Designing a nanobody against bacterial ribosomal protein bS20

The site on bS20, a protein of the bacterial small ribosomal subunit, poses a mixed chemical problem. Its helices expose hydrophobic side chains among long, flexible lysines and arginines, so a binder has to cover the greasy patches without stranding positive charges away from water.

Target sequence: MANHKSALKRARQNAKRRLRNRNLKSTYKSEIKSFITLINENKIDEAKTSLPHLHKTIDKAQTKGVMPKNTASRYKSNLTIRLNRVLSQA

Starting nanobody: QVQLVESGGGSVQAGGSLRLSCAASGVTLRNYDIGWFRQAPGKQREFVAAIWAGIDFAYYADSVKGRFTITRDNAKNTMYLQMDSLKPEDTAVYYCNADLFYVRPGDAKYWGQGTQVTVSS

Predicted structure:
């Protein structure tokens, strides 16, 4: 009885974690794609406005263990550099 | 001296597959935004696929999304375009491109000579 209920609880907790992690990963990938699209469509002000939220999404993915710390730092740095370059070209 | 050399083009029936290669010398592709463009006769060159340097994020034109896959092999300094489920509309000369956006944007764009892809009905 108790071992069966404990196994069911662990299975439910694992399923929730997998879904959360998949949603976090899908979210930051989607937001990166949106940022790239804005840059490619020359909507630089919109890209600039979107970047703080995108950084928060990346930070959340890192904090929840979906993205390694070094990867999160590299992503944020590269996105900022690209925005700054297109701003300097305007 | 920078060179980008495409290979792997040819003729194939609709629904078939081809894999294009772009071998680079004189540059390290890892440091570049790399991509593929194509040009059909009488049309403007159009974007196909690219990888953003630094984050290695691949993105695609809507017309090829789900059918084409861009990859890079850093050890061979070569990028690839896997082209599946080919359609006659994919017939074009395919060009590889490397753009040093990170260091010298606009002034460090390199193009290959092109490779012909022909897809028959």
């Amino acid at each position: 009885m108790a071992n069966h209920k404990s196994a069911l609880k662990r299975a439910r907790q694992n399923a929730k974690r997998r879904l959360r992690n998949r949603n976090l990963k899908s979210t930051y990938k989607s937001e990166i794609k949106s940022f790239i699209t804005l840059i490619n469509e020359n909507k630089i002000d919109e890209a600039k406005t979107s970047l703080p939220h995108l950084h928060k999404t990346i930070d959340k993915a890192q904090t929840k263990g979906v993205m390694p710390k070094n990867t999160a730092s590299r992503y944020k740095s590269n996105l900022t550099i690209r925005l700054n370059r297109v701003l300097s070209q305007a | 001296q920078v060179q980008l050399v495409e290979s792997g083009g040819g003729s194939v029936q609709a629904g078939g597959s081809l894999r294009l290669s772009c071998a680079a010398s004189g540059v390290t592709l890892r440091n570049y935004d790399i991509g593929w463009f194509r040009q059909a006769p009488g049309k403007q060159r159009e974007f196909v696929a690219a990888i953003w340097a630094g984050i290695d994020f691949a993105y695609y034109a809507d017309s090829v999304k789900g059918r084409f896959t861009i990859t890079r092999d850093n050890a061979k300094n070569t990028m690839y375009l896997q082209m599946d489920s080919l359609k006659p509309e994919d017939t074009a000369v395919y060009y590889c491109n490397a753009d040093l956006f990170y260091v010298r944007p606009g002034d460090a764009k390199y193009w290959g000579q092109g490779t012909q892809v022909t897809v028959s009905s």

Every structure and outcome here is a computed prediction, and none has been measured. Numbering runs sequentially along each chain and follows no antibody scheme. Each variant is made from the best design so far, called the working design, and compared with it.

1. Phe57 to Tyr adds a hydroxyl to a CDR2 ring that rests against the target's Lys29, Ile32 and Ile36. Predicted affinity is about the same, so Phe stays. Tyrosine covers target Ile32, Lys33 and Ile36, while the binder's Tyr102 loses contact with target Ile81. The two rings seem to do much the same job.

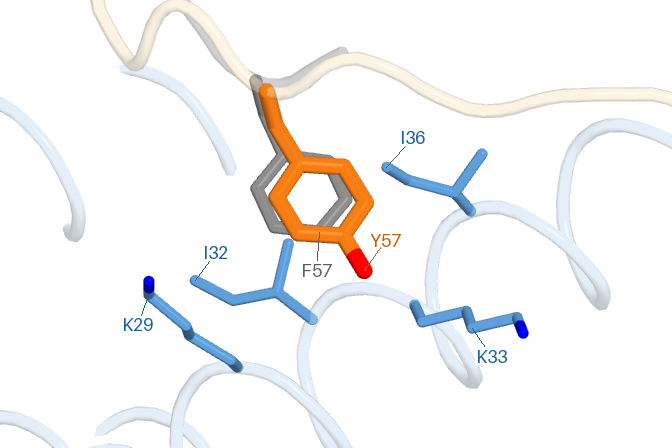
Phe57 to Tyr, with the old side chain gray, the new one orange, and target Lys29, Ile32, Lys33 and Ile36 blue. Each close-up shows one of several predicted models, with close polar atoms joined by dashes; only those that persist from model to model count as bonds in the text.

2. Asp33 to Tyr, Val103 to Trp and Pro105 to Tyr come together. In CDR1, Asp33 forms a salt bridge with target Arg82. In CDR3, Val103 grazes target Arg85, and Pro105 grazes Arg85 and Gln89. The variant ranks far worse and is dropped. It has no reliable predicted pose, and either the lost charge pair or the added bulk could be responsible.

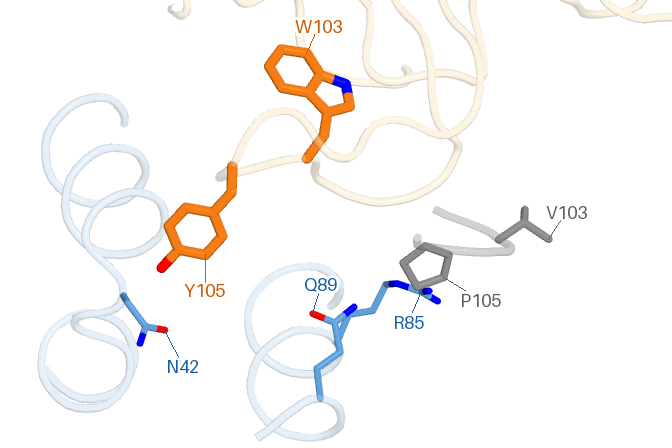
Pro105 to Tyr and Val103 to Trp, overlaid on the working design's pose near target Asn42, Arg85 and Gln89.

3. Phe101 to Ile changes a CDR3 residue that lies against target Arg85 and Val86 and makes a backbone hydrogen bond to Arg85. The mutation is predicted to boost binding and is kept. Isoleucine only brushes target Asn78, Ile81, Arg82 and Arg85, but the binder's Asp99 gains a salt bridge with Arg85. The benefit may therefore come from how the surrounding loop settles.

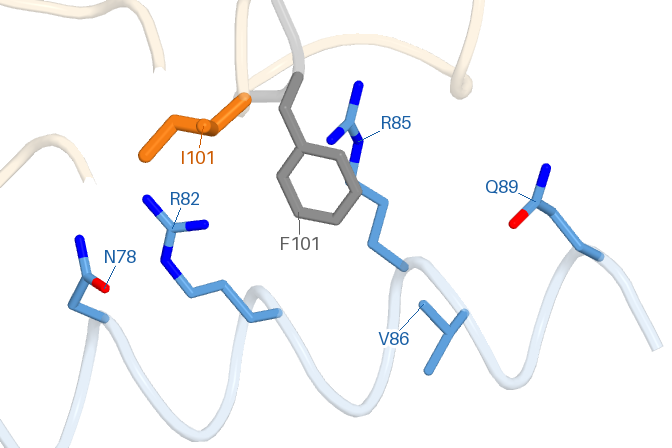
Phe101 to Ile among target Asn78, Arg82, Arg85, Val86 and Gln89.

4. Ile101 to Val trims one carbon from that side chain, with its light contacts from target Asn78 to Arg85. Predicted affinity is lower, and Ile stays. Valine sits against target Arg82 and Arg85 and makes a backbone hydrogen bond to Arg85. However, the binder's Val103 loses its own backbone bond to Arg85, and Pro105 comes off Arg85 and Gln89. These losses probably outweigh the local gain.

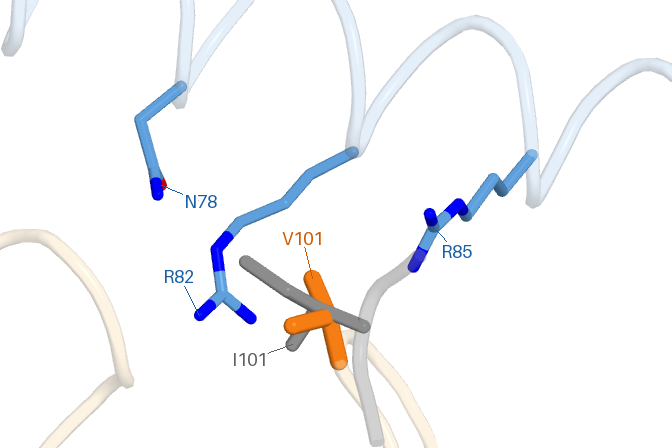
Ile101 to Val beside target Asn78, Arg82 and Arg85.

5. Ala53 to Thr, Gly54 to Thr and Ile55 to Thr rewrite a stretch of CDR2. Backbone hydrogen bonds link Ala53 to target Asn78 and Arg82, Gly54 to Arg74, and Ile55 to Tyr75, while Ile55 also leans on Tyr75 and Asn78. This variant is expected to be a far weaker binder and is discarded. It cannot be placed on the target with confidence. Consecutive threonines may distort the turn, and position 55 also loses hydrophobic surface.

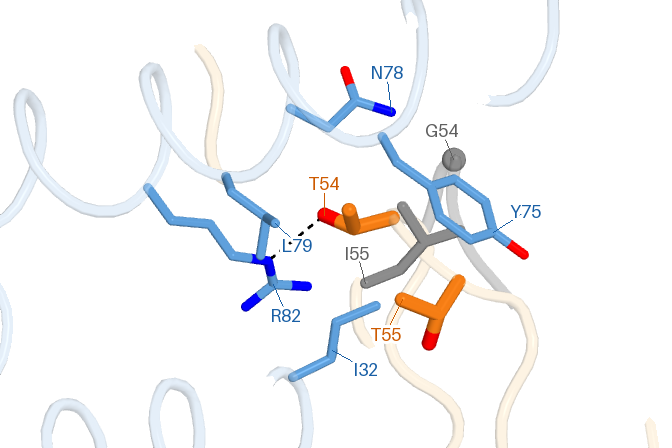
Gly54 to Thr and Ile55 to Thr near target Ile32, Tyr75, Asn78, Leu79 and Arg82.

6. Ala53 to Gln, Gly54 to Tyr and Phe57 to Met alter the same two small, backbone-bonded residues and the ring covering target Lys29, Ile32, Lys33 and Ile36. The set is predicted to be very harmful and is not kept. No dependable pose emerges. The turn may lack room for large side chains, though the loss of the ring could matter too.

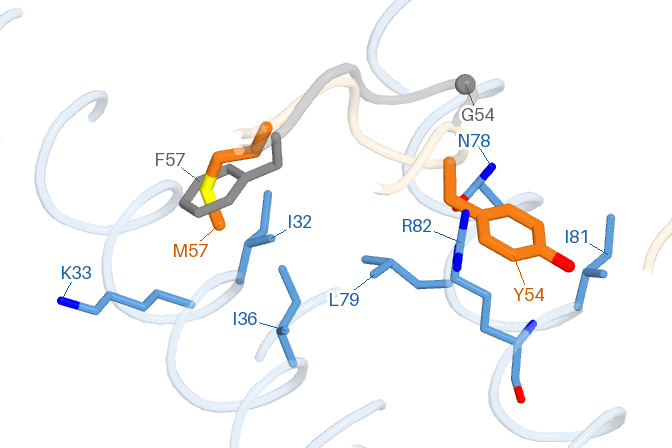
Gly54 to Tyr and Phe57 to Met, overlaid on the working design's pose near target Ile32, Ile36, Asn78 and Arg82.

7. Tyr59 to Lys, Ile101 to Val and Pro105 to Leu span CDR2 and CDR3. Tyr59 contacts target Ile36 and hydrogen-bonds to Asn40, Ile101 skims the helix around target Arg82, and Pro105 rests on Arg85 and Gln89. The variant ranks better and becomes the working design. Lys59 has no stable contact, Val101 lies against target Arg82 and Arg85, and Leu105 just reaches Asn40. The binder's Leu100 and Val103 lose backbone bonds to Arg85, so the contacts do not explain the gain. Since Val101 alone ranks worse, its companions presumably compensate for it or change its setting.

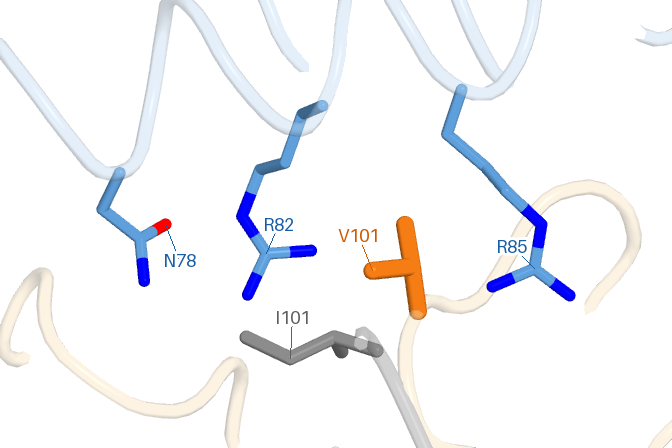
Ile101 to Val with target Asn78, Arg82 and Arg85.

8. Asp33 to Glu keeps the charge that pairs with target Arg82 and lengthens the side chain by one methylene. Predicted affinity is far lower, so Asp stays. The complex is no longer modelled with confidence. Because this mutation stands alone, it suggests that the position needs aspartate's particular reach and that negative charge is not enough.

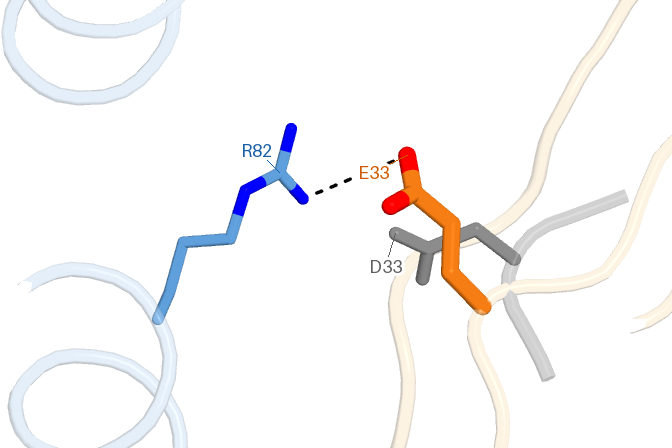
Asp33 to Glu next to target Arg82.

9. Leu100 to Asp puts an acid where a CDR3 leucine makes only glancing contact with target Arg85. It is predicted to be helpful and is carried forward. Asp100 forms a salt bridge with Arg85, which probably turns an underused hydrophobic side chain into a partner for a nearby positive charge.

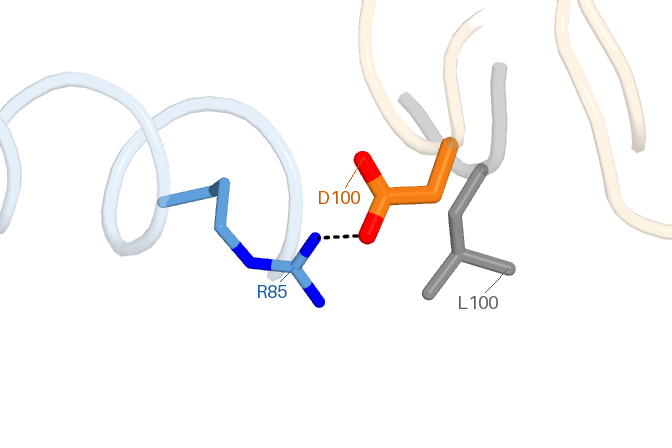
Leu100 to Asp next to target Arg85.

10. Phe57 to Asp and Tyr102 to Thr remove two rings. Phe57 covers target Ile32, Lys33 and Ile36, while Tyr102 lightly touches Ile39, Asn40 and Arg82. The pair is predicted to diminish binding greatly and is dropped. The nanobody adopts a different pose, with Asp57 paired to target Arg85 and Thr102 against Tyr75, Asn78 and Leu79. An acid probably suits the isoleucine patch poorly, although the two effects cannot be separated.

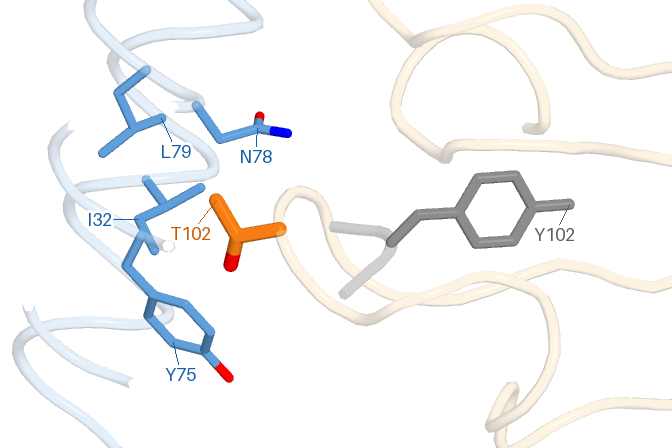
Tyr102 to Thr, with the earlier binder overlaid on the variant's pose, near target Ile32, Tyr75, Asn78 and Leu79.

11. Phe57 to Tyr returns, now with Ala58 to Asp. Phe57 lies on target Ile32, Lys33 and Ile36, and Ala58 has no lasting contact. The variant is expected to be a stronger binder, and both mutations are kept. Tyr57 covers Lys33 and Ile36, and Asp58 makes no steady contact either. The binder's Asp56 leaves target Tyr75 and forms a salt bridge with Lys29, which may account for the gain. Tyr57 alone is neutral in variant 1, but that background differs, so neither mutation can take sole credit.

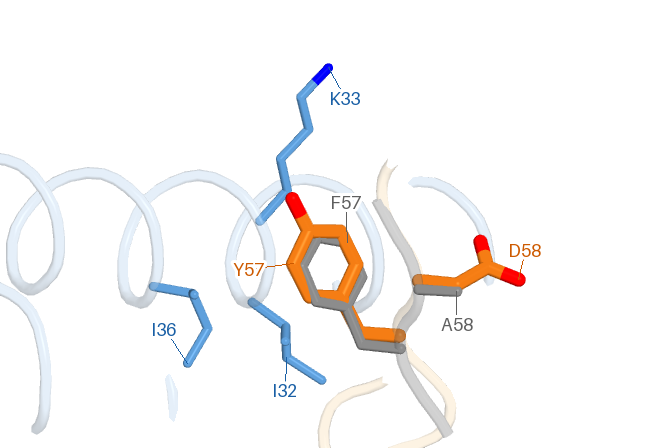
Phe57 to Tyr and Ala58 to Asp near target Ile32, Lys33 and Ile36.

12. Val103 to Tyr and Arg104 to Ser change neighbours in CDR3. Val103 contacts target Val86 and makes a backbone hydrogen bond to Asn40, while Arg104 grazes Asn40 and Asn42. The variant ranks far worse and is set aside. Tyr103 spreads over target Arg85, Val86 and Gln89, Ser104 has no stable contact, and the binder's Val101 gains a backbone bond to Arg85. The bridge from binder Asp56 to target Lys29 is lost, so a change in CDR3 may be disturbing CDR2.

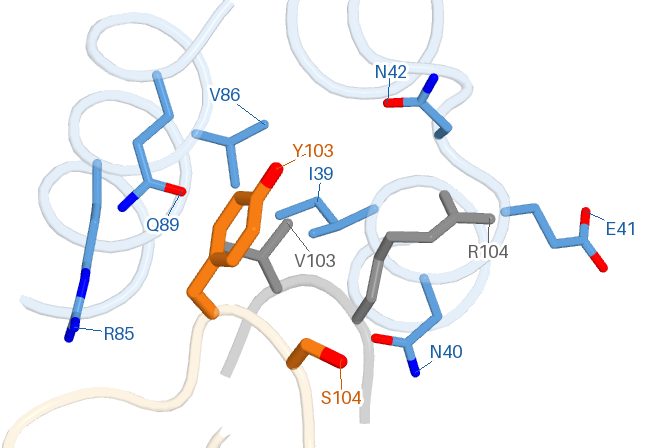
Val103 to Tyr and Arg104 to Ser near target Asn40, Asn42, Arg85, Val86 and Gln89.

13. Val101 to Phe restores the starting residue where valine meets target Arg82 and Arg85. It is predicted to be harmless but no help, so Val stays. The ring adds contact with target Ile81, and a backbone bond to Arg85 appears. Extra contacts at this position evidently need not raise predicted affinity.

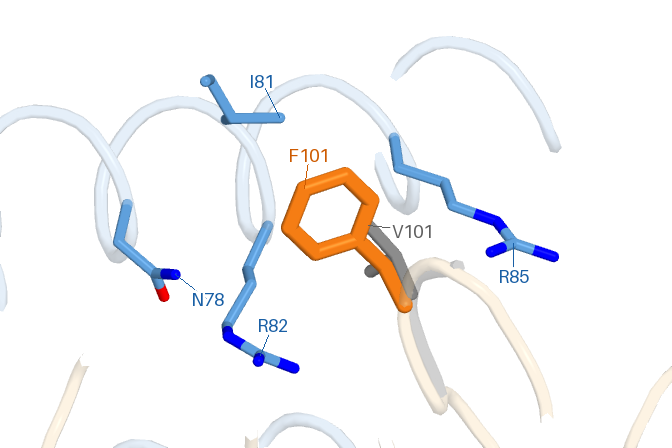
Val101 to Phe among target Asn78, Ile81, Arg82 and Arg85.

14. Asp33 to Gln, Tyr57 to Asn and Tyr102 to Asn introduce neutral amides. Asp33 pairs with target Arg82, Tyr57 rests on Lys33 and Ile36, and Tyr102 brushes Ile39 and Arg82. Predicted affinity is far lower, and the working design stands. No trustworthy pose is found. Losing the salt bridge, the aromatic packing or both is a plausible cause.

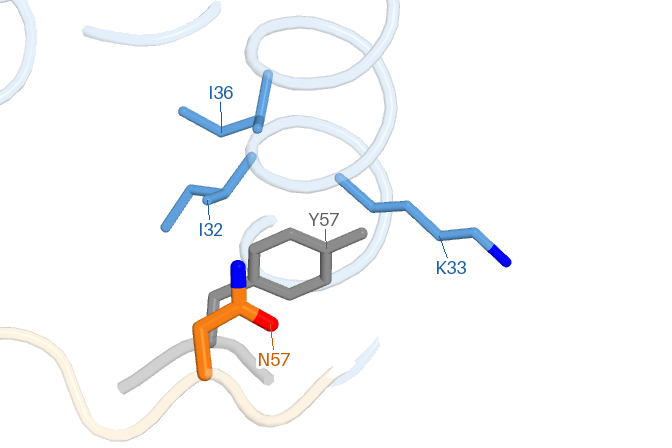
Tyr57 to Asn, overlaid on the working design's pose beside target Ile32, Lys33 and Ile36.

15. Tyr57 to Trp and Tyr102 to Phe keep both positions aromatic. The first tyrosine covers target Lys33 and Ile36, and the second skims Ile39 and Arg82. The variant is expected to be a much weaker binder and is not adopted. Trp57 retains only Lys33, and Phe102 has no steady contact. Also gone are the binder's Asp56 bridge to Lys29, its Val101 packing on Arg85 and its Val103 bond to Asn40. The larger ring or the missing hydroxyls may unsettle the wider interface.

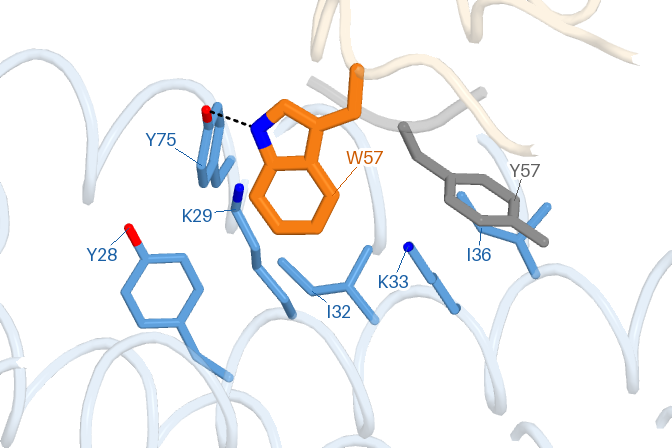
Tyr57 to Trp near target Tyr28, Lys29, Ile32, Lys33, Ile36 and Tyr75.

16. Trp52 to Gln, Ile55 to Trp and Asp100 to Gln are combined. In CDR2, Trp52 lies against target Ile36 and Arg82, and Ile55 sits among Ile36, Tyr75, Asn78 and Leu79 with a backbone bond to Tyr75. Asp100 pairs with target Arg85. The set is predicted to diminish binding sharply and is dropped. The pose is too uncertain to read, but lost packing, crowding at position 55 and the missing charge could each contribute.

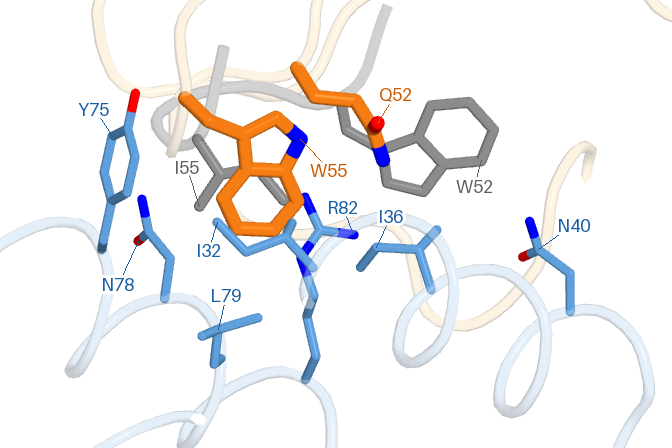
Ile55 to Trp and Trp52 to Gln near target Ile36, Tyr75, Asn78, Leu79 and Arg82.

The best design overall is variant 11, which ranks far better than the start and has a confidently predicted interface. It carries Phe57 to Tyr, Ala58 to Asp, Tyr59 to Lys, Leu100 to Asp, Phe101 to Val and Pro105 to Leu.

Final sequence: QVQLVESGGGSVQAGGSLRLSCAASGVTLRNYDIGWFRQAPGKQREFVAAIWAGIDYDKYADSVKGRFTITRDNAKNTMYLQMDSLKPEDTAVYYCNADDVYVRLGDAKYWGQGTQVTVSS

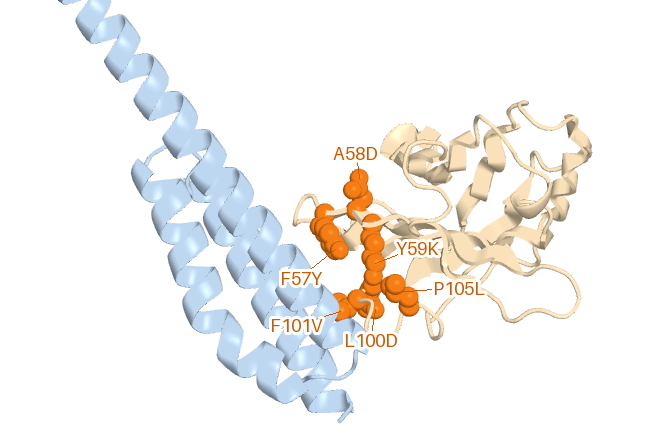
The whole final complex, with the target pale blue, the binder pale orange, and side chains that differ from the start as orange spheres.

Against this target, the predictions favor a hydrophobic centre flanked by well-placed acids. The binder's Asp33, Asp56 and Asp100 pair with target Arg82, Lys29 and Arg85, respectively. Single mutations support two of these: aspartate ranks better than leucine at 100 and far better than glutamate at 33.

In the centre, the binder's Trp52, Ile55 and Tyr57 gather around target Ile36, with Ile55 also reaching Tyr75 and Leu79. The predictions favor Phe or Tyr at 57 and small residues at 53 and 54, although the evidence for positions 52 to 55 comes only from combined mutations. In CDR3, they favor a hydrophobic residue at 101 against target Arg82 and Arg85, with the best choice depending on its surroundings, and they retain the compact Val103 beside target Val86.

The changes to avoid are those seen in the lowest-ranked variants: replacing Asp33, enlarging the CDR2 turn, moving away from Phe or Tyr at 57, replacing Tyr102, and putting large rings at 103. Only the first is tested in isolation, so the others are cautions drawn from combinations.